# Mutating an antibody Fv against a GntR-type helix-turn-helix protein

The target is an HTH gntR-type domain-containing protein from Streptomycetaceae, and the sequence used here may be just one domain of it. Its binding site spans parts of helices, strands and the loops between them.

Target sequence: MNIDRSVPVWPQVADELRRRLDAGRYAAGERFPGTVDIAAEFKVSQSTAQKAVVALRKEGLLYTVLGQGSFVAEK

The binder is an antibody Fv, made of a heavy-chain (HC) and a light-chain (LC) variable domain.

Starting design: VH: QVQLVQSGAEVKKPGASVKVSCKAFGYTFTSYDIHWVRQAPGQGLEWVGWINPFNGVSNYAQKFQGRVTMTRDTSISTAYMELSRLRSDDTAVYYCARLALPGYSFDIWGQGTMVTVSS VL: DIQMTQSPSSVSASVGDRVTIACRASESIFSALNWYQQRPGKAPQLLIYAASNLQSGVPSRFSGSGSGTDFTLTINSLQPEDFATYYCQQNDAKPFTFGGGTKLEIK

Backbone model:
Amino acid sequence: MNIDRSVPVWPQVADELRRRLDAGRYAAGERFPGTVDIAAEFKVSQSTAQKAVVALRKEGLLYTVLGQGSFVAEK
Amino acid sequence: QVQLVQSGAEVKKPGASVKVSCKAFGYTFTSYDIHWVRQAPGQGLEWVGWINPFNGVSNYAQKFQGRVTMTRDTSISTAYMELSRLRSDDTAVYYCARLALPGYSFDIWGQGTMVTVSS
Amino acid sequence: DIQMTQSPSSVSASVGDRVTIACRASESIFSALNWYQQRPGKAPQLLIYAASNLQSGVPSRFSGSGSGTDFTLTINSLQPEDFATYYCQQNDAKPFTFGGGTKLEIK
Repeated sequence: MNIDRSVPVWPQVADELRRRLDAGRYAAGERFPGTVDIAAEFKVSQSTAQKAVVALRKEGLLYTVLGQGSFVAEK
Repeated sequence: QVQLVQSGAEVKKPGASVKVSCKAFGYTFTSYDIHWVRQAPGQGLEWVGWINPFNGVSNYAQKFQGRVTMTRDTSISTAYMELSRLRSDDTAVYYCARLALPGYSFDIWGQGTMVTVSS
Repeated sequence: DIQMTQSPSSVSASVGDRVTIACRASESIFSALNWYQQRPGKAPQLLIYAASNLQSGVPSRFSGSGSGTDFTLTINSLQPEDFATYYCQQNDAKPFTFGGGTKLEIK
């Protein structure tokens, strides 16, 4: 992952996560990484990871189950 | 500690079915997806499919679609893989593996279950 | 399906040597590449995830590099316990696929 830290980072994280969803890494109903997992992998802050996840959820790509985390939406 | 323990070796005839179990210890079973990977004798690793133990959703590699079923019993923290209409080229060690969300990698593996299909 | 090609298929080396193992994907998998070690008669064990991240508990003599289609696992200063088979695995797209393996043997 090649992040340009001279510009806002969270959209770049979101773009890579979108690409992974489009590539077929995840299937509908499959568990998706949470903000802690994303922050650790991408070496970004949890607030950056959260902004990226929130964006994907607002786009309808992910949904949350209370106490269980994020999951890949149908379609 | 954290581990996956699989059922014992099986010897089957062509046309039969086999059901392999994978019991989780030391972690919350429903919090991690379980993937199944097989290895024919002297060969490499082949991904079979996965199950989400929380909601029971599963998907299989196309090669196994129609012959494999993955289920789980959350009350005993156990995942199952059933492979039907066995043929000799299904002879392999079958592994279950836990999916770790960082890197989407298999961080804990069961010890493997040898399934031998012979006429 | 994404094909993963490992080279060499086997290598003979001595304790203390540095060994590199190559893995190539048939199309870009970005950094979606994991490395596993399998000792004879044992299940695989995770070494490296996301091309270059060392799994917890794995000795620092192991390292991974690469992105796109070309990846390398490096083992510095081989130890007796490192003689095993090594597999790369892509997880950019299902079905997840593995390289054919590289058997590391004592010389």

The site includes a target loop carrying Arg25, Tyr26, Glu30 and Arg31. Helices contribute Arg19, Asp37, Ala40 and Glu41, while strands offer Val65, Gln68 and Phe71. Binder residues always carry an HC or LC label, and unlabeled residues belong to the target. Numbering is sequential along each chain and follows no antibody scheme.

Every structure and binding outcome here is a prediction from a computed model of the interface, not a measurement. Each variant adds one mutation to the template, meaning the best design so far, and is compared with it.

## HC leucine 101 to alanine

This mutation brings no departure from the template in predicted affinity. HC Leu101, in CDR-H3, lies against Arg31, Phe32, Pro33 and Asp37. The shorter alanine reaches only Pro33 and Asp37, and HC Tyr104 loses its packing against Glu30 and its hydrogen bond to the Arg31 backbone. Leucine's extra reach appears dispensable, but a tie leaves the template unchanged.

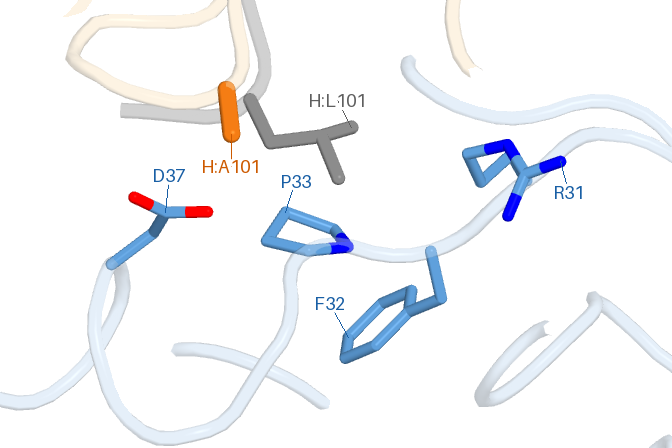
HC leucine 101 to alanine, with the old side chain in gray, the new one in orange, and target Arg31, Phe32, Pro33 and Asp37 in blue. Throughout, dashed lines are the polar contacts of just the one model drawn; only those that persist from model to model count as bonds in the text.

## HC asparagine 52 to valine

The valine variant is predicted to bind the target better. HC Asn52, in CDR-H2, hydrogen-bonds to the Gly29 backbone, whereas valine rests against Glu30. HC Tyr104 again loses its Glu30 packing and Arg31 backbone bond. An amide must shed water to enter an interface, so a compact nonpolar group may fill this space at lower cost. HC Val52 is carried forward.

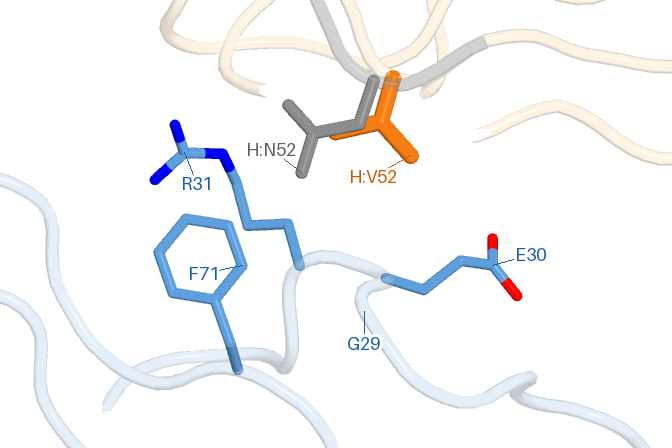
HC asparagine 52 to valine, with target Gly29, Glu30, Arg31 and Phe71.

## HC tyrosine 104 to leucine

Under this mutation, computed affinity stays about level. HC Tyr104, in CDR-H3, contacts Arg25 and Tyr26 and hydrogen-bonds to Glu30. Leucine keeps the packing but cannot make the bond. Backbone hydrogen bonds also shift: LC Asn91 gains one to Arg25, while those from HC Gly103 to Glu41 and LC Asp92 to Arg25 disappear. Packing may matter more here than the hydroxyl does.

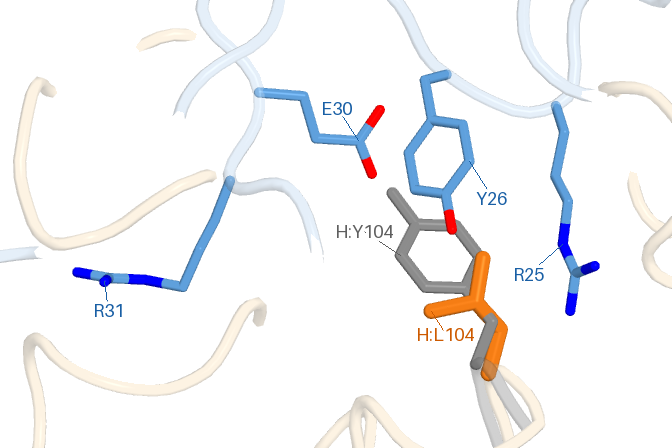
HC tyrosine 104 to leucine, with target Arg25, Tyr26, Glu30 and Arg31.

## HC phenylalanine 54 to tyrosine

The predicted verdict on this variant is an equivalent binder. Either ring, projecting from CDR-H2, covers Val65, Gln68 and Phe71 on the target's strands, and the added hydroxyl finds no partner. Hydrogen bonds from HC Gly103 to Glu41 and LC Ser31 to Met1 drop out at no evident cost.

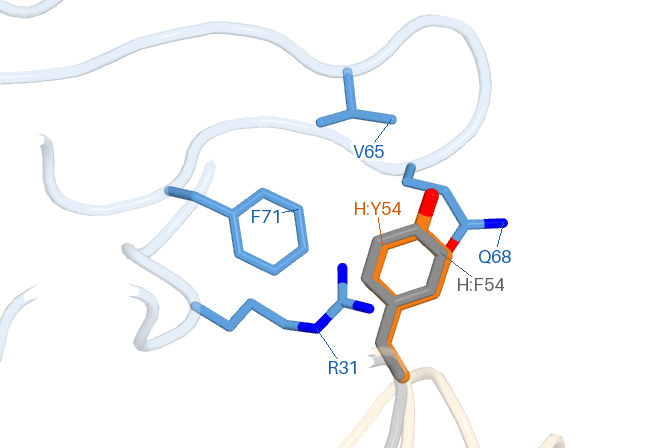
HC phenylalanine 54 to tyrosine, with target Val65, Gln68 and Phe71.

## HC glycine 103 to asparagine

Modeled affinity shows no real change from the template. The backbone of HC Gly103, in CDR-H3, hydrogen-bonds to Arg25 and Glu41, and asparagine keeps only the Arg25 bond. HC Tyr104 regains its Glu30 packing and Arg31 backbone bond, but HC Leu101 leaves Pro33 and Asp37, and LC Ser31 releases Met1. These gains and losses may roughly cancel.

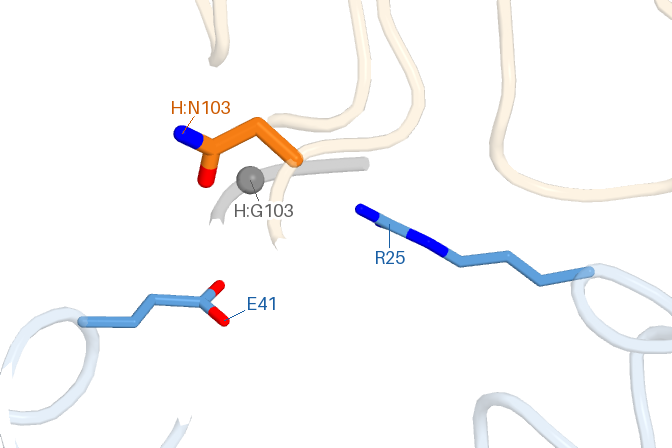
HC glycine 103 to asparagine, with target Arg25 and Glu41.

## LC lysine 94 to tyrosine

The tyrosine variant is expected to bind the target worse. LC Lys94, in CDR-L3, forms a salt bridge with Glu30 and hydrogen-bonds to the backbones of Gly24 and Arg25. Tyrosine replaces these with packing against Arg25 and Glu30 and a hydrogen bond to Glu30. Heavy-chain contacts rearrange too, with HC Gly103 and HC Tyr104 losing Arg25. A neutral ring seems a poor substitute for the charge pair and the hold on the loop's backbone.

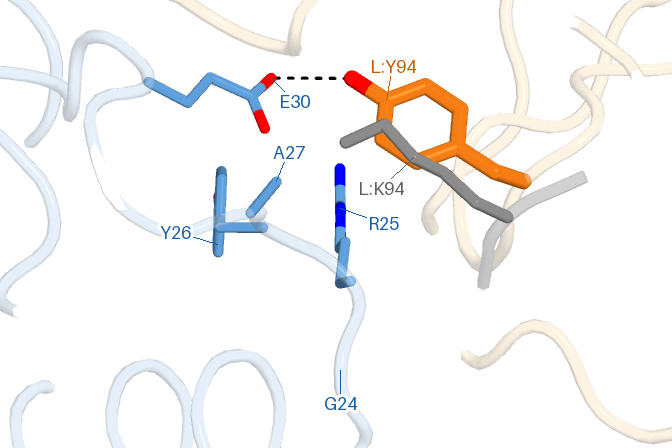
LC lysine 94 to tyrosine, with target Gly24, Arg25 and Glu30.

## HC proline 102 to leucine

With leucine here, predicted affinity moves upward. HC Pro102, in CDR-H3, touches Asp37, while leucine reaches along the helix to Ala40 and Glu41. The HC Gly103 bond to Glu41 is lost. The gain plausibly comes from covering the alanine methyl group and the glutamate's nonpolar stem, though releasing proline's backbone constraint could also help. HC Leu102 joins the template.

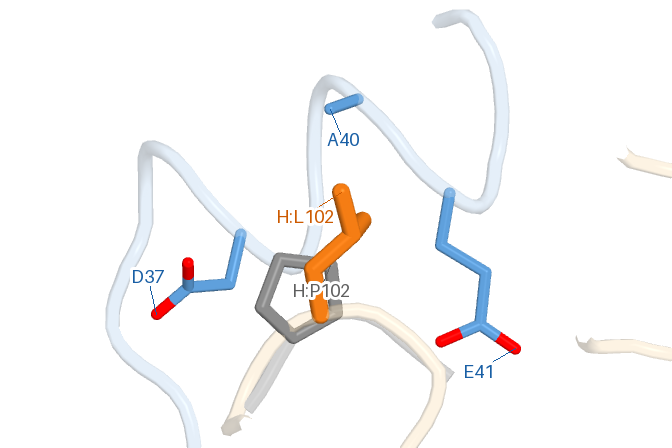
HC proline 102 to leucine, with target Asp37, Ala40 and Glu41.

## HC phenylalanine 54 to arginine

This variant is modeled as a comparable binder. Arginine keeps the ring's contact with Phe71, gives up Val65 and Gln68, and hydrogen-bonds to the Gly29 backbone, which HC Asn55 releases. HC Thr30 loses Arg31 and HC Val52 loses Glu30, while HC Leu102 gains Asp37 and LC Ala50 gains Glu41. An aromatic ring is apparently optional here, at least when other contacts can compensate.

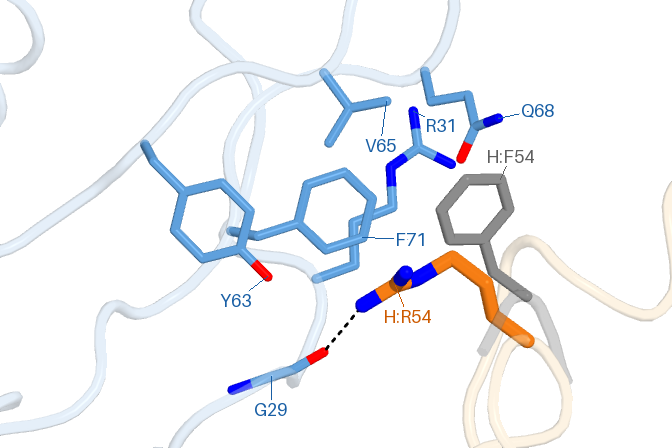
HC phenylalanine 54 to arginine, with target Gly29, Val65, Gln68 and Phe71.

## HC tryptophan 50 to asparagine

The affinity prediction is an improvement over the template. There, the bulky HC Trp50 of CDR-H2 touches only Ala27. Asparagine instead hydrogen-bonds to Glu30, and HC Asn59 now does the same. HC Asp33 also settles against Arg31, and HC Leu101 against Phe32. A small amide probably suits the Glu30 carboxylate while leaving its neighbors room to engage. HC Asn50 is carried forward.

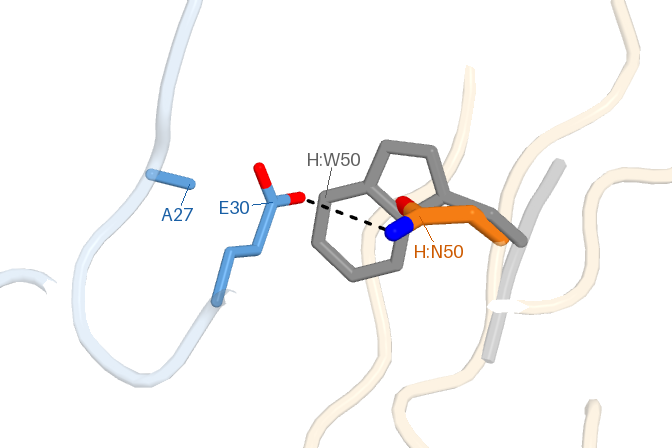
HC tryptophan 50 to asparagine, with target Ala27 and Glu30.

## LC serine 31 to leucine

The leucine variant is predicted to bind about as well as the template. LC Ser31, in CDR-L1, hydrogen-bonds to the backbone of Met1, and leucine makes a nonpolar contact with that residue instead. Nothing else shifts. Chain ends are often mobile, which may explain why the type of contact matters little here.

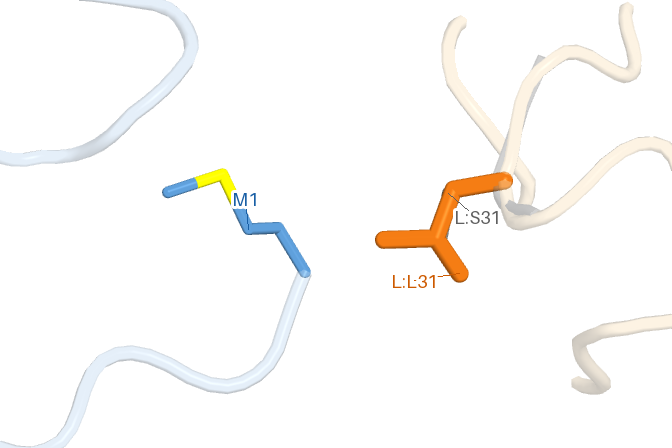
LC serine 31 to leucine, with target Met1.

## LC asparagine 91 to serine

Under this mutation, computed affinity moves downward. In the current template, LC Asn91 of CDR-L3 hydrogen-bonds to Arg25 through its backbone and side chain. Serine does likewise, so the local contacts do not explain the decline. The cause may be indirect: HC Leu101 loses Asp37, HC Leu102 loses Ala40, and LC Asn53 loses a hydrogen bond to Lys43.

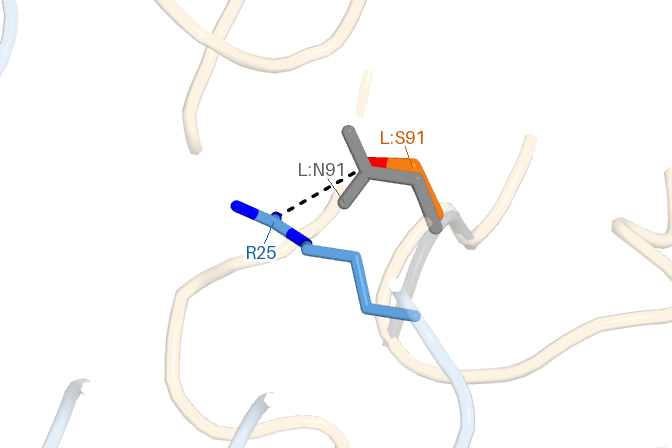
LC asparagine 91 to serine, with target Arg25.

## HC aspartate 33 to phenylalanine

The predicted verdict is a severely impaired binder. HC Asp33, in CDR-H1, lies against Arg31 and close to the like-charged Glu30. Phenylalanine removes that apparent repulsion and touches both residues. However, hydrogen bonds from HC Ser31 to Arg31 and from the LC Asn91 side chain to Arg25 disappear, and HC Leu101 leaves Phe32. The ring may crowd this polar region, and aspartate's charge may also complement Arg31. A nearby like charge has to be judged with all its neighbors in view.

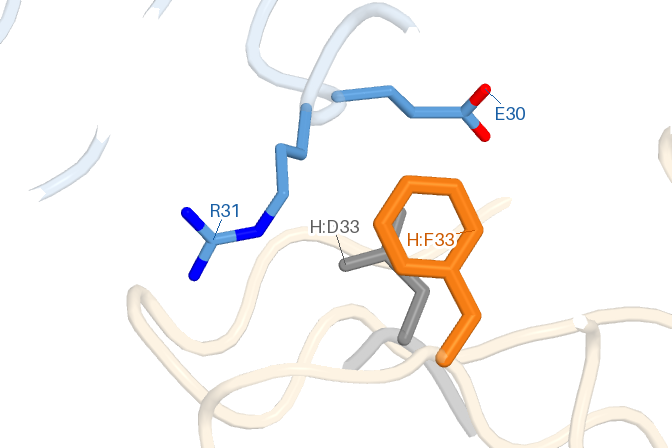
HC aspartate 33 to phenylalanine, with target Glu30 and Arg31.

## LC lysine 94 to arginine

Predicted affinity remains close to the template's. Arginine reproduces lysine's salt bridge with Glu30 and its bonds to the Gly24 and Arg25 backbones, and LC Phe96 gains contact with Arg25. Read alongside the tyrosine variant, this suggests that the position needs a long, positive side chain and accepts either one.

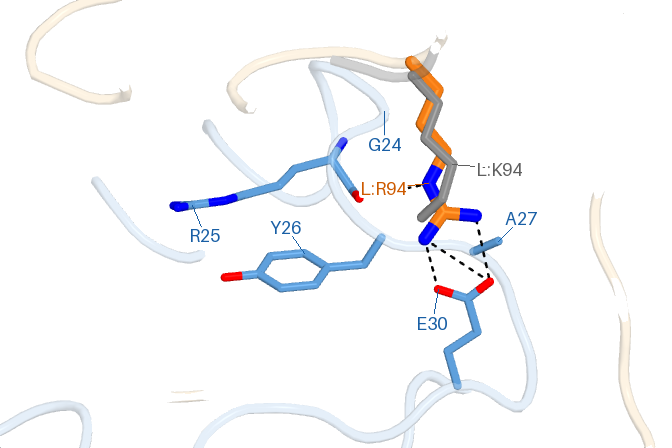
LC lysine 94 to arginine, with target Gly24, Arg25 and Glu30.

## HC asparagine 50 to arginine

The arginine variant is computed to bind the target worse. It exchanges asparagine's hydrogen bond to Glu30 for packing and a salt bridge with that residue. Meanwhile, HC Asn59 loses its bond to Glu30, and LC Asn91 no longer bonds to Arg25. As with tryptophan, a large side chain here seems to disturb the surrounding network, even when its charge is complementary.

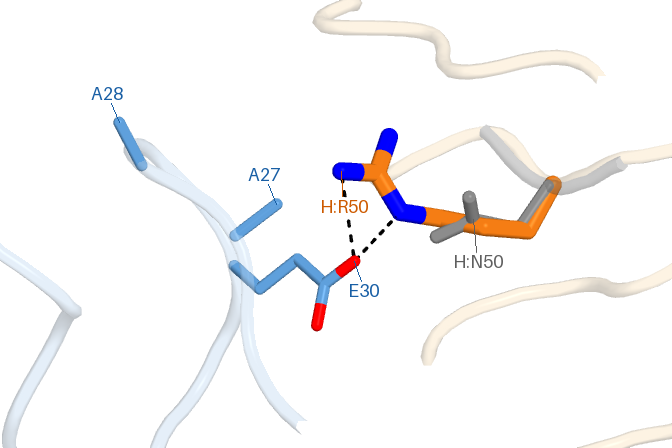
HC asparagine 50 to arginine, with target Ala27, Ala28 and Glu30.

## HC tyrosine 104 to glutamine

With glutamine here, modeled affinity falls. Tyrosine's packing against Arg25 and Tyr26 and its bond to Glu30 give way to hydrogen bonds with Arg25 and Tyr26 and a contact with Pro33. HC Asp33 and HC Leu101 lose Arg31, and the latter also loses Phe32. Since leucine keeps the packing and ties on an earlier template, hydrophobic bulk is probably what glutamine fails to replace.

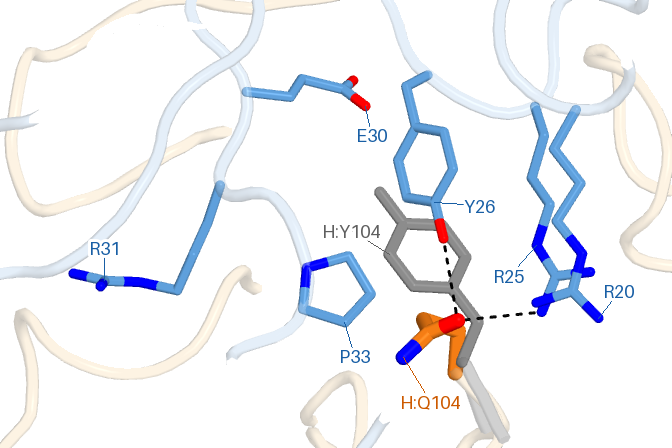
HC tyrosine 104 to glutamine, with target Arg25, Tyr26, Glu30 and Pro33.

## LC phenylalanine 30 to tyrosine

This variant comes out as an equivalent binder in the prediction. LC Phe30, in CDR-L1, leans against Arg19, and tyrosine does the same with no other changes. Either ring offers a flat face suited to arginine, and the hydroxyl adds no new bond.

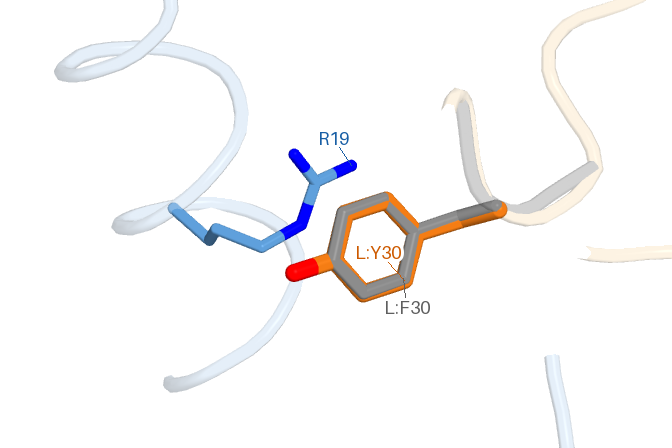
LC phenylalanine 30 to tyrosine, with target Arg19.

## LC serine 31 to tryptophan

Expected affinity shows no clear departure from the template. In place of serine's bond to the Met1 backbone, tryptophan spreads over Met1, Glu16 and Phe42 and hydrogen-bonds to Glu41. The contacts do not explain why this broader footprint brings no gain, but the result agrees with the tolerance for leucine here.

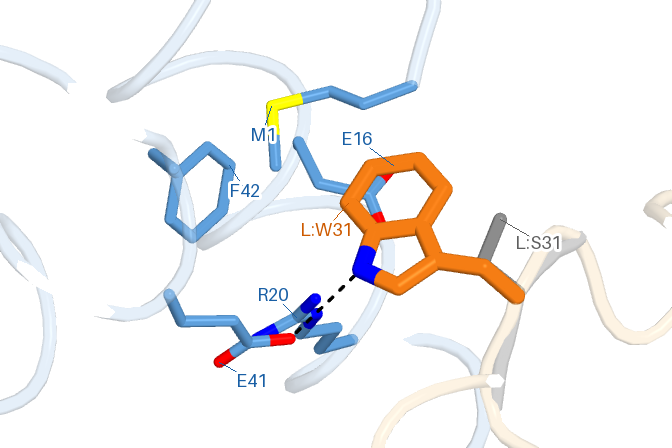
LC serine 31 to tryptophan, with target Met1, Glu16, Glu41 and Phe42.

## HC serine 31 to lysine

The lysine variant is predicted to bind the target about equally well. HC Ser31, in CDR-H1, hydrogen-bonds to Arg31 through its backbone. Lysine preserves this and adds a bond to the Gly67 backbone. The cost of ordering and partly dehydrating a flexible lysine may offset that addition, and the template keeps serine.

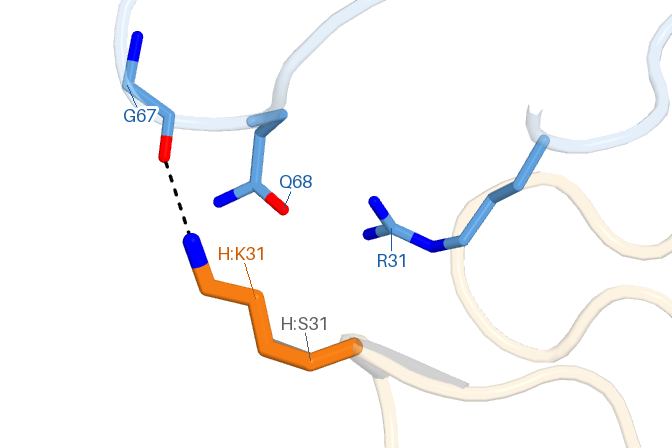
HC serine 31 to lysine, with target Arg31, Gly67 and Gln68.

## The final design

The best design overall combines HC asparagine 52 to valine, HC proline 102 to leucine and HC tryptophan 50 to asparagine, with the light chain unchanged. It is predicted to bind far better than the starting design, and its interface is modeled with confidence.

Final sequence: VH: QVQLVQSGAEVKKPGASVKVSCKAFGYTFTSYDIHWVRQAPGQGLEWVGNIVPFNGVSNYAQKFQGRVTMTRDTSISTAYMELSRLRSDDTAVYYCARLALLGYSFDIWGQGTMVTVSS VL: DIQMTQSPSSVSASVGDRVTIACRASESIFSALNWYQQRPGKAPQLLIYAASNLQSGVPSRFSGSGSGTDFTLTINSLQPEDFATYYCQQNDAKPFTFGGGTKLEIK

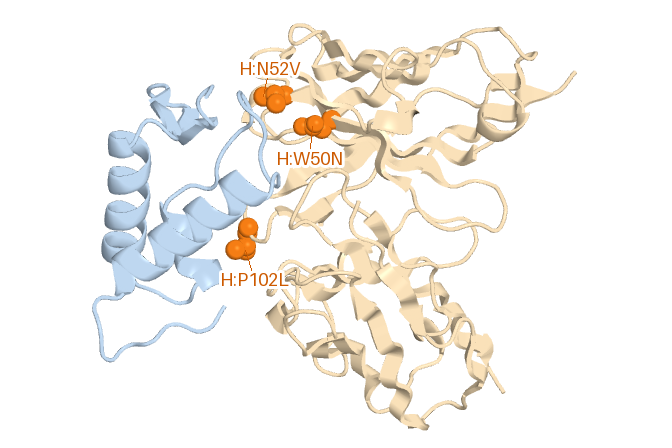
The whole final complex, with the target in pale blue, the binder in pale orange, and the side chains of HC Asn50, HC Val52 and HC Leu102 as orange spheres.

## What this target wants from a binder

The predictions favor a closely fitted network around the target loop from Gly24 to Arg31, with Glu30 as its hub. That glutamate is best served by a small hydrogen-bonding amide at HC 50, supported by HC Asn59, a compact nonpolar group at HC 52, and lysine or arginine at LC 94. Aspartate at HC 33, beside Arg31, and asparagine at LC 91, beside Arg25, are worth keeping, though each is compared with only one alternative.

Around this network, the predictions favor hydrophobic packing: leucine at HC 102 against the helix bearing Asp37, Ala40 and Glu41, and tyrosine or leucine at HC 104 against Arg25 and Tyr26. HC positions 31, 54, 101 and 103 and LC positions 30 and 31 tolerate the mutations tried without gaining from them.

The change the predictions disfavor most is phenylalanine at HC 33. They also argue against large side chains at HC 50, a neutral ring at LC 94, glutamine at HC 104 and serine at LC 91. On this target, a new salt bridge or hydrogen bond seems unlikely to raise predicted affinity if it displaces the contacts already surrounding Arg25, Glu30 and Arg31.